Substitutions in a minibinder against a Kurthia DUF402 domain-containing protein

The target is a DUF402 domain-containing protein from Kurthia.

Target sequence: MKLPPGITGFFDGSASFQMVDSKKFRSICYEVSMHPAIKLLTIQEATYPVNYMCAKFVFYNEPIQVVMNAYYPLFTTTVIAEDGHFVFCDLPEEFCLFEQHYQCITVEDLERMIEEHYLEQLSEVEREQVAFWKPERLGEVIFNAWD

Starting binder: MSEYEREYRAMVAAIIGAVAKIIKPEYPEVGKRLMRRKGRLDSGLPLSREEIDEILEEVLEILREEGLIPQ

This is the structural model for those sequences.
């Protein structure tokens, strides 16, 4: 699996980029929340330093969030550990509507240790960020808030 | 944003990065603060010329506070 250029949210100042449609993402979040076990709390737009959109839910009385990369239609479900890092979770069946529109990245792929061949398509500014922050897992590159 | 504004933004980012690389071995935390400002310039954040200038001034103030450039 090779990470595509721009997935980190960093771009050369002369580059052009296009964001994933946040209105569509928002619409899907509201539709999913029609399920009686799911309550939508907030939808947060991808704004610097965060490279992902984040929808926070209560699911059977437990917090869960859907995170979606701002530049590629790639998402996963997470819970937040006490120290603030993402714990990646398998997509609950009740959230499957997201998978009809977007690609769910598996926990196995998100947990892969960083290796150079995953990074070879990233831009120079993106590789600078990876070298500086030294993420350990692919999921930390795909969904980051490097500030 | 015009072609010149994008080129200016990229130039300011490159300058901050070069300074951060130079100071990082001896001042790693200062280097980190500089790289955070560079990251704003290398992001998708829409920035006006005035906002880019403010980021540069923040970097200069960091360097002054740490005694790395004159007051």
């Amino acid at each position: 699996m090779k990470l595509p250029p721009g997935i980190t949210g960093f771009f050369d100042g002369s580059a052009s980029f296009q964001m994933v449609d946040s209105k569509k993402f928002r619409s899907i979040c509201y539709e999913v929340s029609m399920h009686p076990a799911i309550k939508l709390l907030t939808i947060q737009e991808a704004t610097y330093p965060v490279n992902y959109m984040c929808a926070k839910f209560v699911f059977y009385n437990e917090p869960i969030q859907v995170v979606m990369n701002a530049y590629y239609p790639l998402f996963t479900t997470t819970v937040i550990a006490e120290d603030g890092h993402f714990v990646f979770c398998d997509l609950p069946e009740e959230f499957c509507l997201f998978e009809q529109h977007y690609q769910c990245i598996t926990v196995e792929d998100l947990e892969r240790m960083i290796e150079e061949h995953y990074l070879e398509q990233l831009s120079e500014v993106e590789r600078e960020q990876v070298a500086f922050w030294k993420p350990e897992r692919l999921g930390e590159v795909i969904f980051n808030a490097w500030d | 944003m015009s072609e010149y504004e994008r080129e200016y933004r990229a130039m300011v980012a490159a300058i901050i990065g070069a300074v951060a690389k130079i100071i990082k071995p001896e001042y790693p935390e200062v280097g980190k603060r500089l790289m955070r400002r560079k990251g704003r310039l290398d992001s998708g954040l829409p920035l006006s010329r005035e906002e880019i200038d403010e980021i540069l001034e923040e970097v200069l103030e960091i360097l002054r506070e740490e005694g790395l450039i004159p007051q």

The structures and the changes in binding described here are all computed predictions for each variant, not measurements.

The first step is R36→K, in the binder's second helix. R36 lies against the target's D147 and hydrogen bonds to its backbone. The variant ranks worse than the starting design, which remains the current lead. No reliable pose emerges for it. Lysine keeps the positive charge, so charge alone seems insufficient here. Arginine's longer reach and flat guanidinium group, with several hydrogen bond donors, probably suit the target's backbone better.

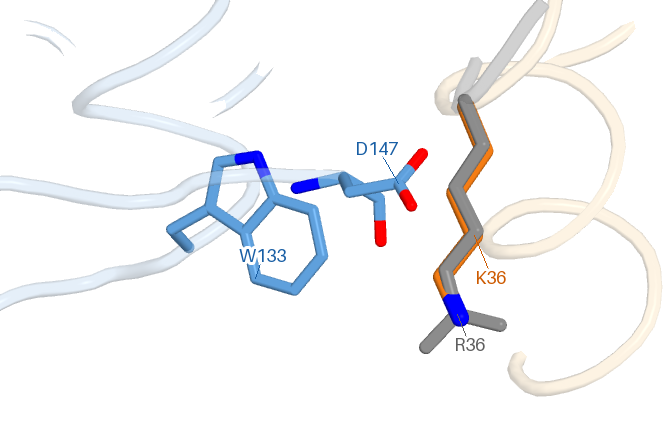
R36→K near the target's W133 and D147, with the old side chain in gray, the new one in orange and target residues in blue. Here and below, any dashes link polar atoms that lie close in one sampled model; a bond that most other predictions lack is treated as absent in the text.

G17→E puts a charged side chain on the binder's first helix, where glycine makes no consistent contact with the target. It ranks far worse, and the binder cannot be placed with confidence. The target's E128 is nearby in the earlier pose, so the new glutamate may bring both crowding and repulsion. A position without contacts is not necessarily free to change.

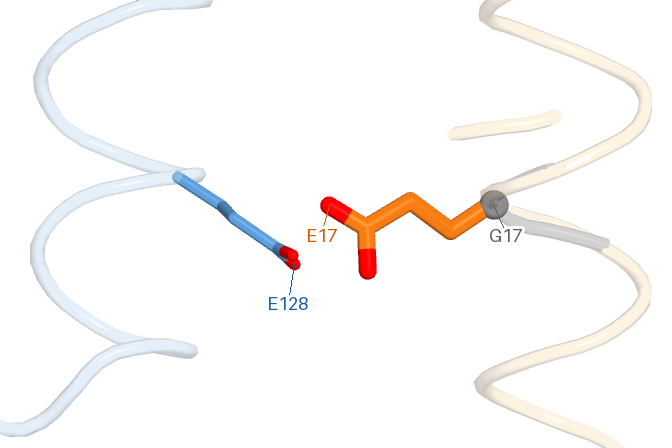
G17→E with the variant laid onto the earlier design's pose, showing the target's E128.

In the loop after the binder's second helix, S43 rests against the target's Y48. With S43→F, the design ranks worse. The ring reaches the target's G9, F10, Y48, P49 and N51. The binder's G44 also gains a backbone hydrogen bond to the target's Y71, and the binder's L45 picks up the target's M19 and T47. However, the binder's M35 loses the target's F132, and the binder's R40 loses its backbone hydrogen bond to Y48. Making room for the ring may disturb the fit elsewhere, despite the added contact.

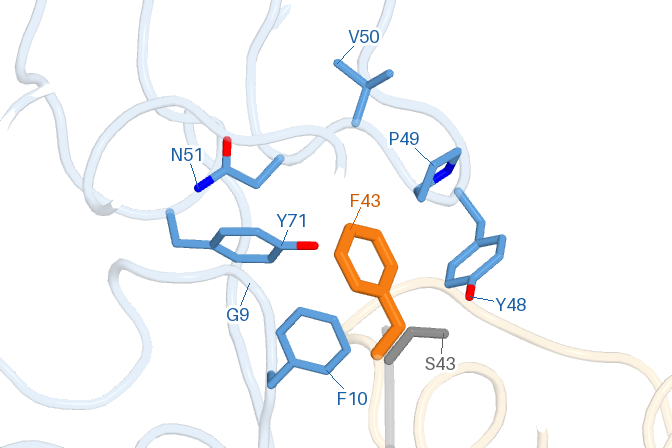
S43→F with the target's G9, F10, Y48, P49, V50, N51 and Y71.

K38→Y replaces a lysine on the binder's second helix that forms a salt bridge with the target's E128. The result ranks far worse than the current lead and has no dependable pose. Tyrosine cannot supply the charge pairing, and its rigid ring may fit poorly where a flexible chain lay. Either could account for the drop.

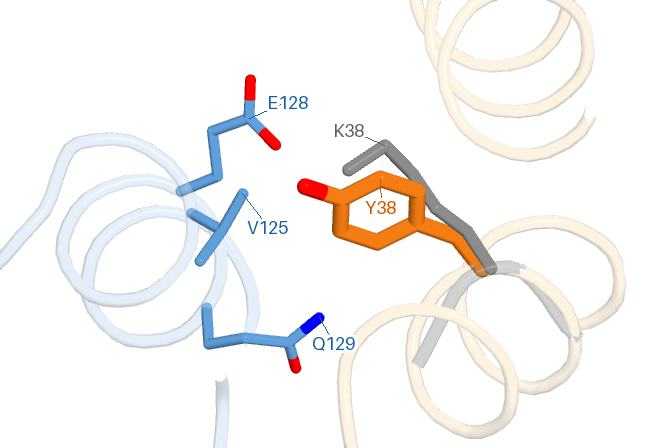
K38→Y with the variant laid onto the earlier design's pose, showing the target's V125, E128 and Q129.

The binder's D42, at the end of the same helix, makes a backbone-to-backbone hydrogen bond with the target's F11, touches its V125 and sits near the like charge of its E128. D42→M ranks far worse, leaving the binder's placement uncertain. Removing the apparent repulsion is evidently not enough to help. Methionine could in principle make the same backbone bond, so its length, or the loss of a polar group that shapes the helix end, is the likelier problem.

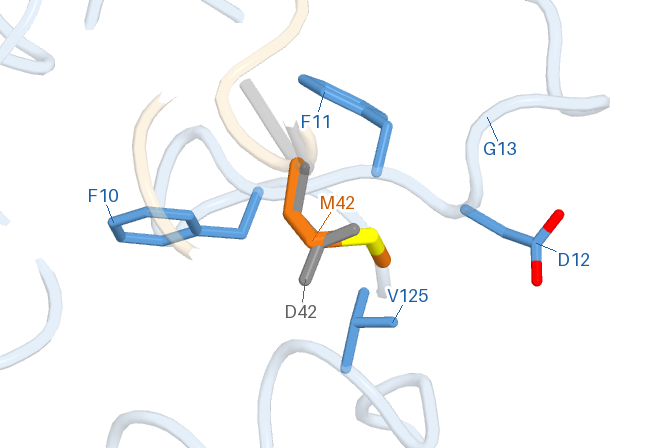
D42→M with the variant laid onto the earlier design's pose, showing the target's F10, F11, D12, G13 and V125.

R36→M returns to the binder arginine that touches the target's D147 and bonds to its backbone. This variant ranks worse. Methionine lies against the target's F132 and D147, but its side chain has no donor for the hydrogen bond. Together with the lysine result, this suggests that neither a long greasy chain nor a positive charge alone replaces arginine.

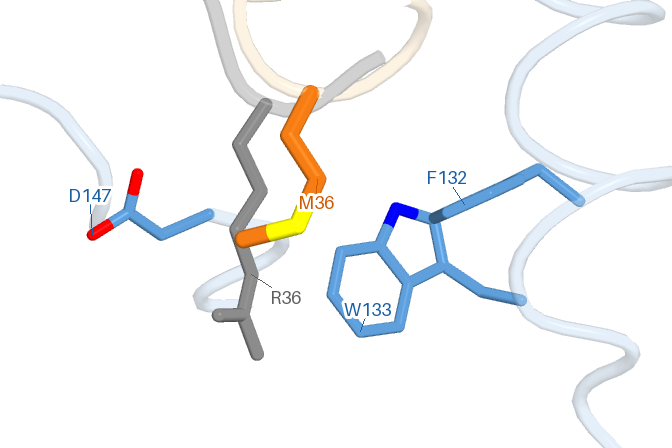
R36→M with the target's F132, W133 and D147.

On the binder's first helix, K21 only grazes the target's E128. K21→Y leaves the ranking about the same, and the current lead keeps its lysine. The tyrosine meets the target's A131 and hydrogen bonds to the backbone of its F132. These contacts bring no clear predicted benefit, perhaps because they offset the loss of a weak attraction to E128.

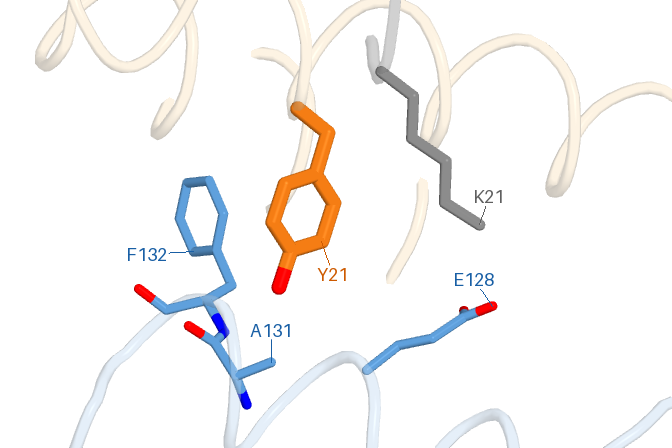
K21→Y with the target's E128, A131 and F132.

G39→M adds a side chain within the binder's second helix, where glycine lightly brushes the target's F10, Y48 and Q129. The design ranks far worse, and no trustworthy pose is found. Glycine probably lets the helix approach the target closely, and methionine may act as a wedge between them.

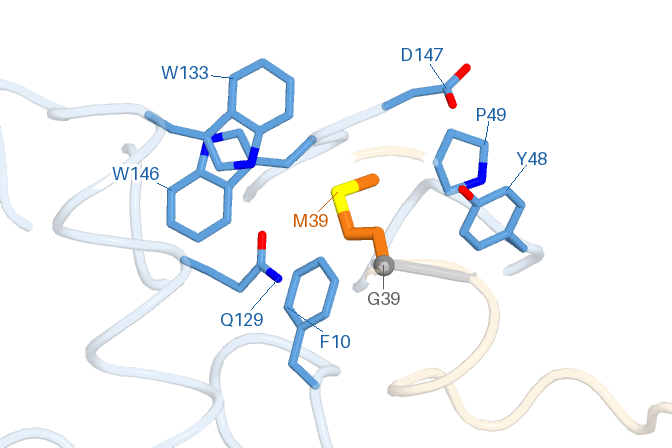
G39→M with the target's F10, Y48, P49, Q129, W133, W146 and D147.

D42→W again replaces the binder aspartate that bonds through its backbone to the target's F11 and lies by its V125 and E128. Against the current lead it ranks far worse, with the pose left unresolved. Both a flexible and an aromatic hydrophobe have now lowered the ranking here, consistent with a need for a short, polar side chain beside the backbone pairing.

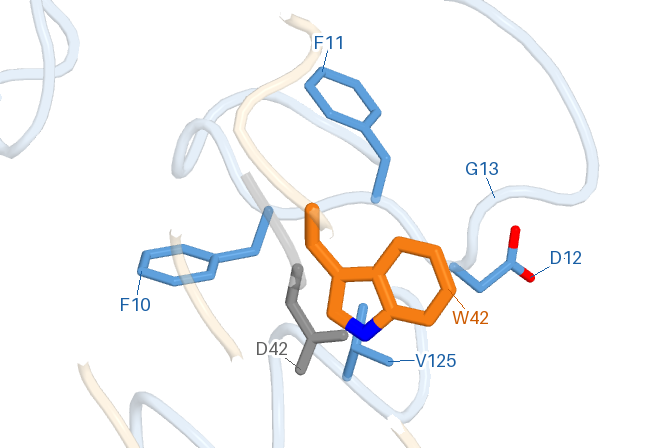
D42→W with the target's F10, F11, D12, G13 and V125.

G39→I puts a branched side chain where the binder's glycine skims the target's F10, Y48 and Q129. It ranks far worse, and the prediction settles on no convincing arrangement. Isoleucine is shorter than methionine but bulky right beside the backbone, where room seems scarce.

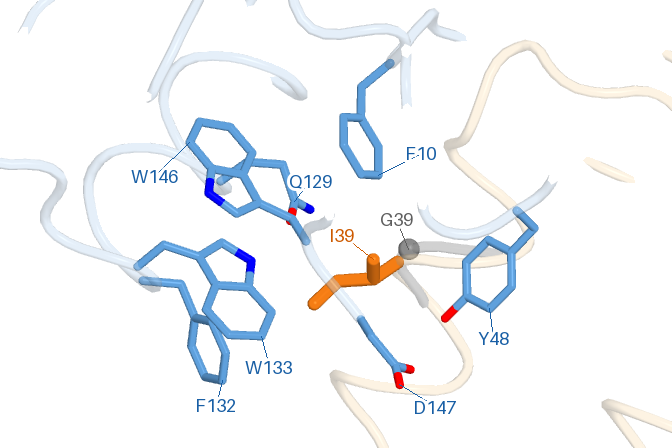
G39→I with the target's F10, Y48, Q129, F132, W133, W146 and D147.

One helical turn earlier, the binder's M35 leans on the target's F132. M35→F ranks far better and becomes the current lead. The phenylalanine keeps F132 and also contacts E128 and Q129 on the same target helix. The binder's R36 now touches F132 too, while the binder's R40 gives up its backbone hydrogen bond to the target's Y48. A broad, rigid ring probably covers this surface more fully than methionine, meeting both the aromatic F132 and the nonpolar stems of its polar neighbours.

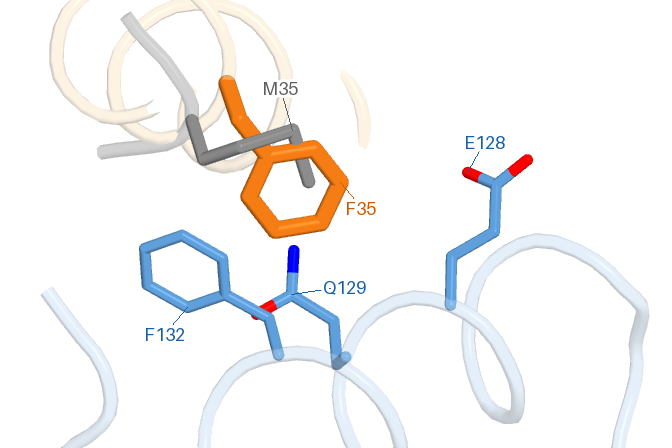
M35→F with the target's E128, Q129 and F132.

S43→F is next made with F35 in place, again replacing the binder serine that sits against the target's Y48. This time it ranks far worse than the current lead. The pose shifts, and the new ring has no stable contact with the target. The binder's R36 loses the target's F132, and the binder's D42 is no longer near the target's E128. In both backgrounds, a large ring here seems hard to accommodate without upsetting the rest of the interface.

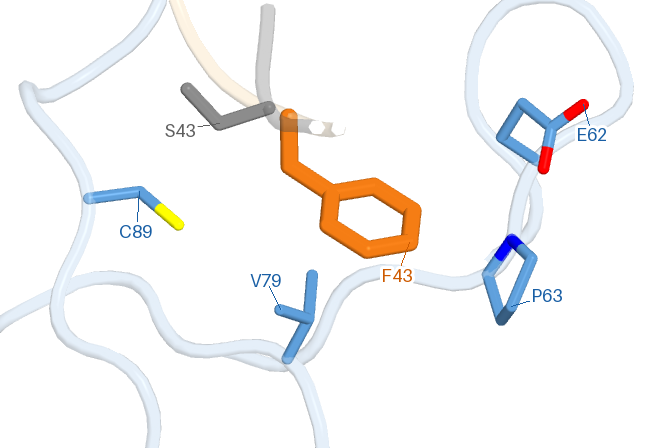
S43→F with the old binder laid onto the new pose, showing the target's E62, P63, V79 and C89.

With G39→Y, an aromatic residue takes the place of the binder glycine that faintly touches the target's F10, Y48 and Q129. The variant ranks far worse and yields no credible pose. Aromatic neighbours might seem to invite a ring, but there is probably no space for one to stack.

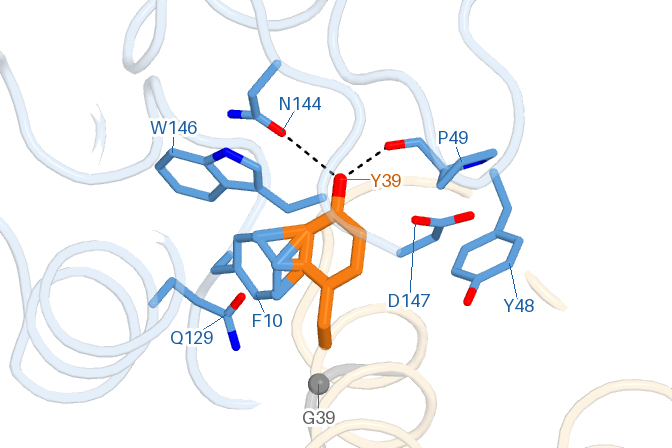
G39→Y with the target's F10, Y48, P49, Q129, N144, W146 and D147.

Further along the binder's loop, L45 lies against the target's Y48. After L45→Q the design ranks better, and it takes over as the current lead, carrying both F35 and Q45. Glutamine touches the same Y48, so the contacts do not explain the gain. One possibility is that a polar side chain suits a partly exposed loop position while still covering the tyrosine.

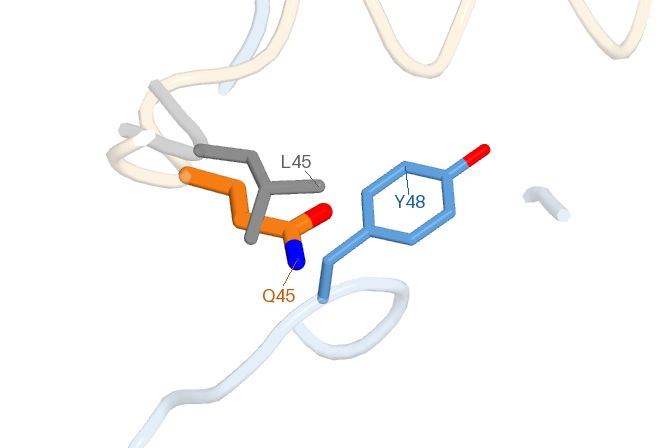
L45→Q with the target's Y48.

G39→I is repeated on this new lead, where the binder's glycine still makes only glancing contact with the target's F10, Y48 and Q129. It ranks far worse. This time there is a pose to inspect, in which isoleucine touches the target's F10, F132, W133 and D147, while the binder's R36 stops resting against D147. The added bulk seems to come at the expense of the neighbouring arginine's fit.

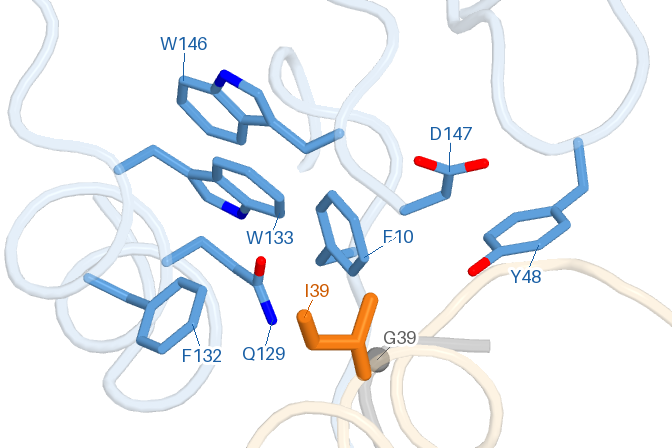
G39→I with the target's F10, Y48, Q129, F132, W133, W146 and D147.

K32→V shortens a side chain on the binder's second helix that lies along the target's F132. The design ranks far worse. Valine still touches F132, but the binder's R36 no longer does. Lysine's long aliphatic chain may help arrange the group of side chains around that ring, and valine is also less favorable in a helix. The contacts alone only partly explain so large a drop.

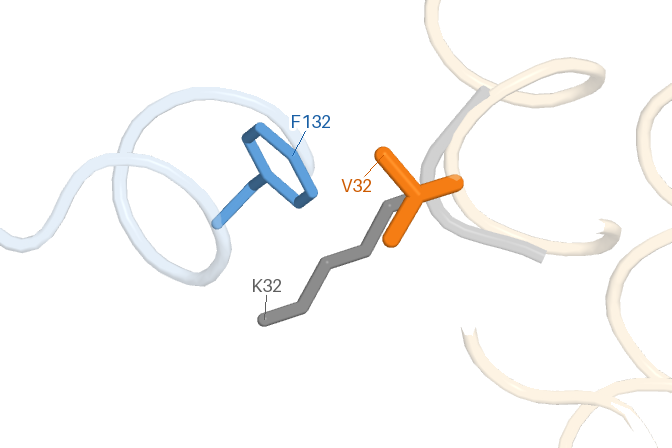
K32→V with the target's F132.

G39→W places the largest side chain at the binder position that just brushes the target's F10, Y48 and Q129. It ranks far worse than the current lead, with no reliable placement on the target. Flexible, branched and aromatic replacements have all fared alike, which points to lack of room as the common cause.

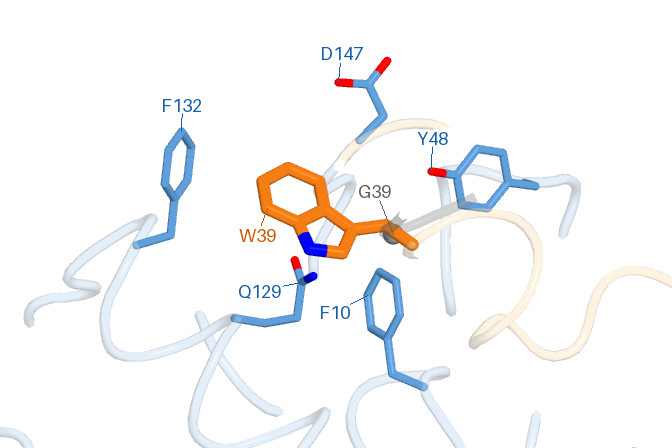
G39→W with the target's F10, Y48, Q129, F132 and D147.

R36→Y replaces the binder arginine that now touches the target's F132 and D147 and hydrogen bonds to the D147 backbone. This substitution ranks far worse. Tyrosine contacts the target's F132, W133 and D147, but the hydrogen bond is gone. As with methionine, surface contact apparently does not make up for arginine's combination of reach, charge and hydrogen bonding.

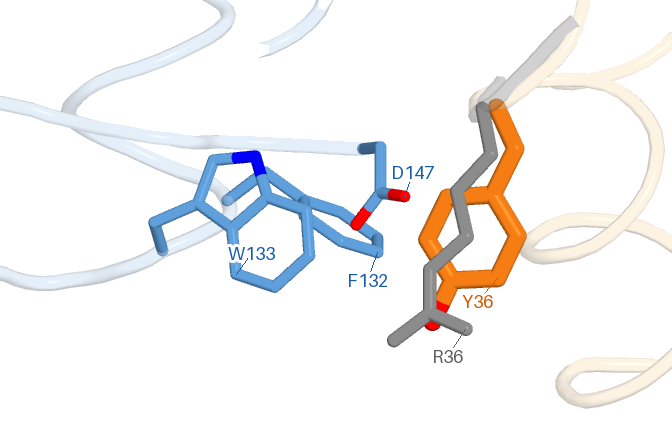
R36→Y with the target's F132, W133 and D147.

The best design carries M35→F and L45→Q. It ranks far better than the start, and its interface is predicted with confidence.

Final binder: MSEYEREYRAMVAAIIGAVAKIIKPEYPEVGKRLFRRKGRLDSGQPLSREEIDEILEEVLEILREEGLIPQ

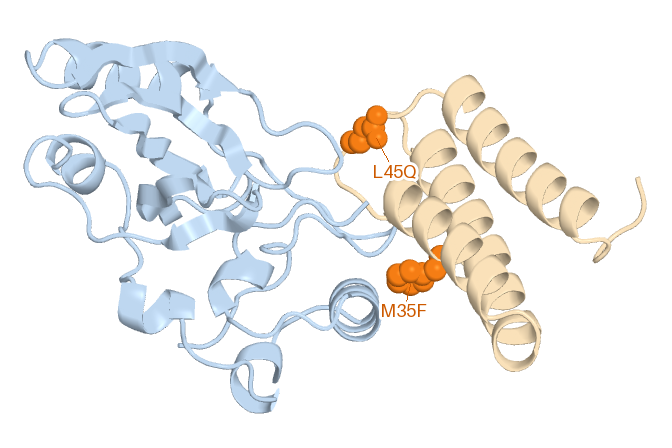
The whole final complex, with the target in pale blue, the binder in pale orange and the side chains that differ from the start as orange spheres.

The predictions favor a binder whose second helix and following loop carry the interface. Against the target's helix, they favor phenylalanine at binder position 35 to cover E128, Q129 and F132, a long lysine at 32 alongside F132, and lysine at 38 to pair with E128. Arginine is preferred at 36, where it touches the target's F132 and bonds to the backbone of its D147. Position 39 is best left as glycine, since every large side chain tried there ranks far worse, though small ones remain untested.

Against the target's loops, the predictions favor keeping the binder's D42 and G44, whose backbones pair with the target's F11 and G9 respectively. The binder's R40, a small serine at 43 and a polar glutamine at 45 gather around the target's Y48. They disfavor large hydrophobes at binder positions 39, 42 and 43, glutamate at 17, valine at 32, and giving up the basic residues at 36 and 38. Extra contacts are a poor guide on this target: in these models, added bulk pays at position 35, while elsewhere it often disturbs contacts the binder already has.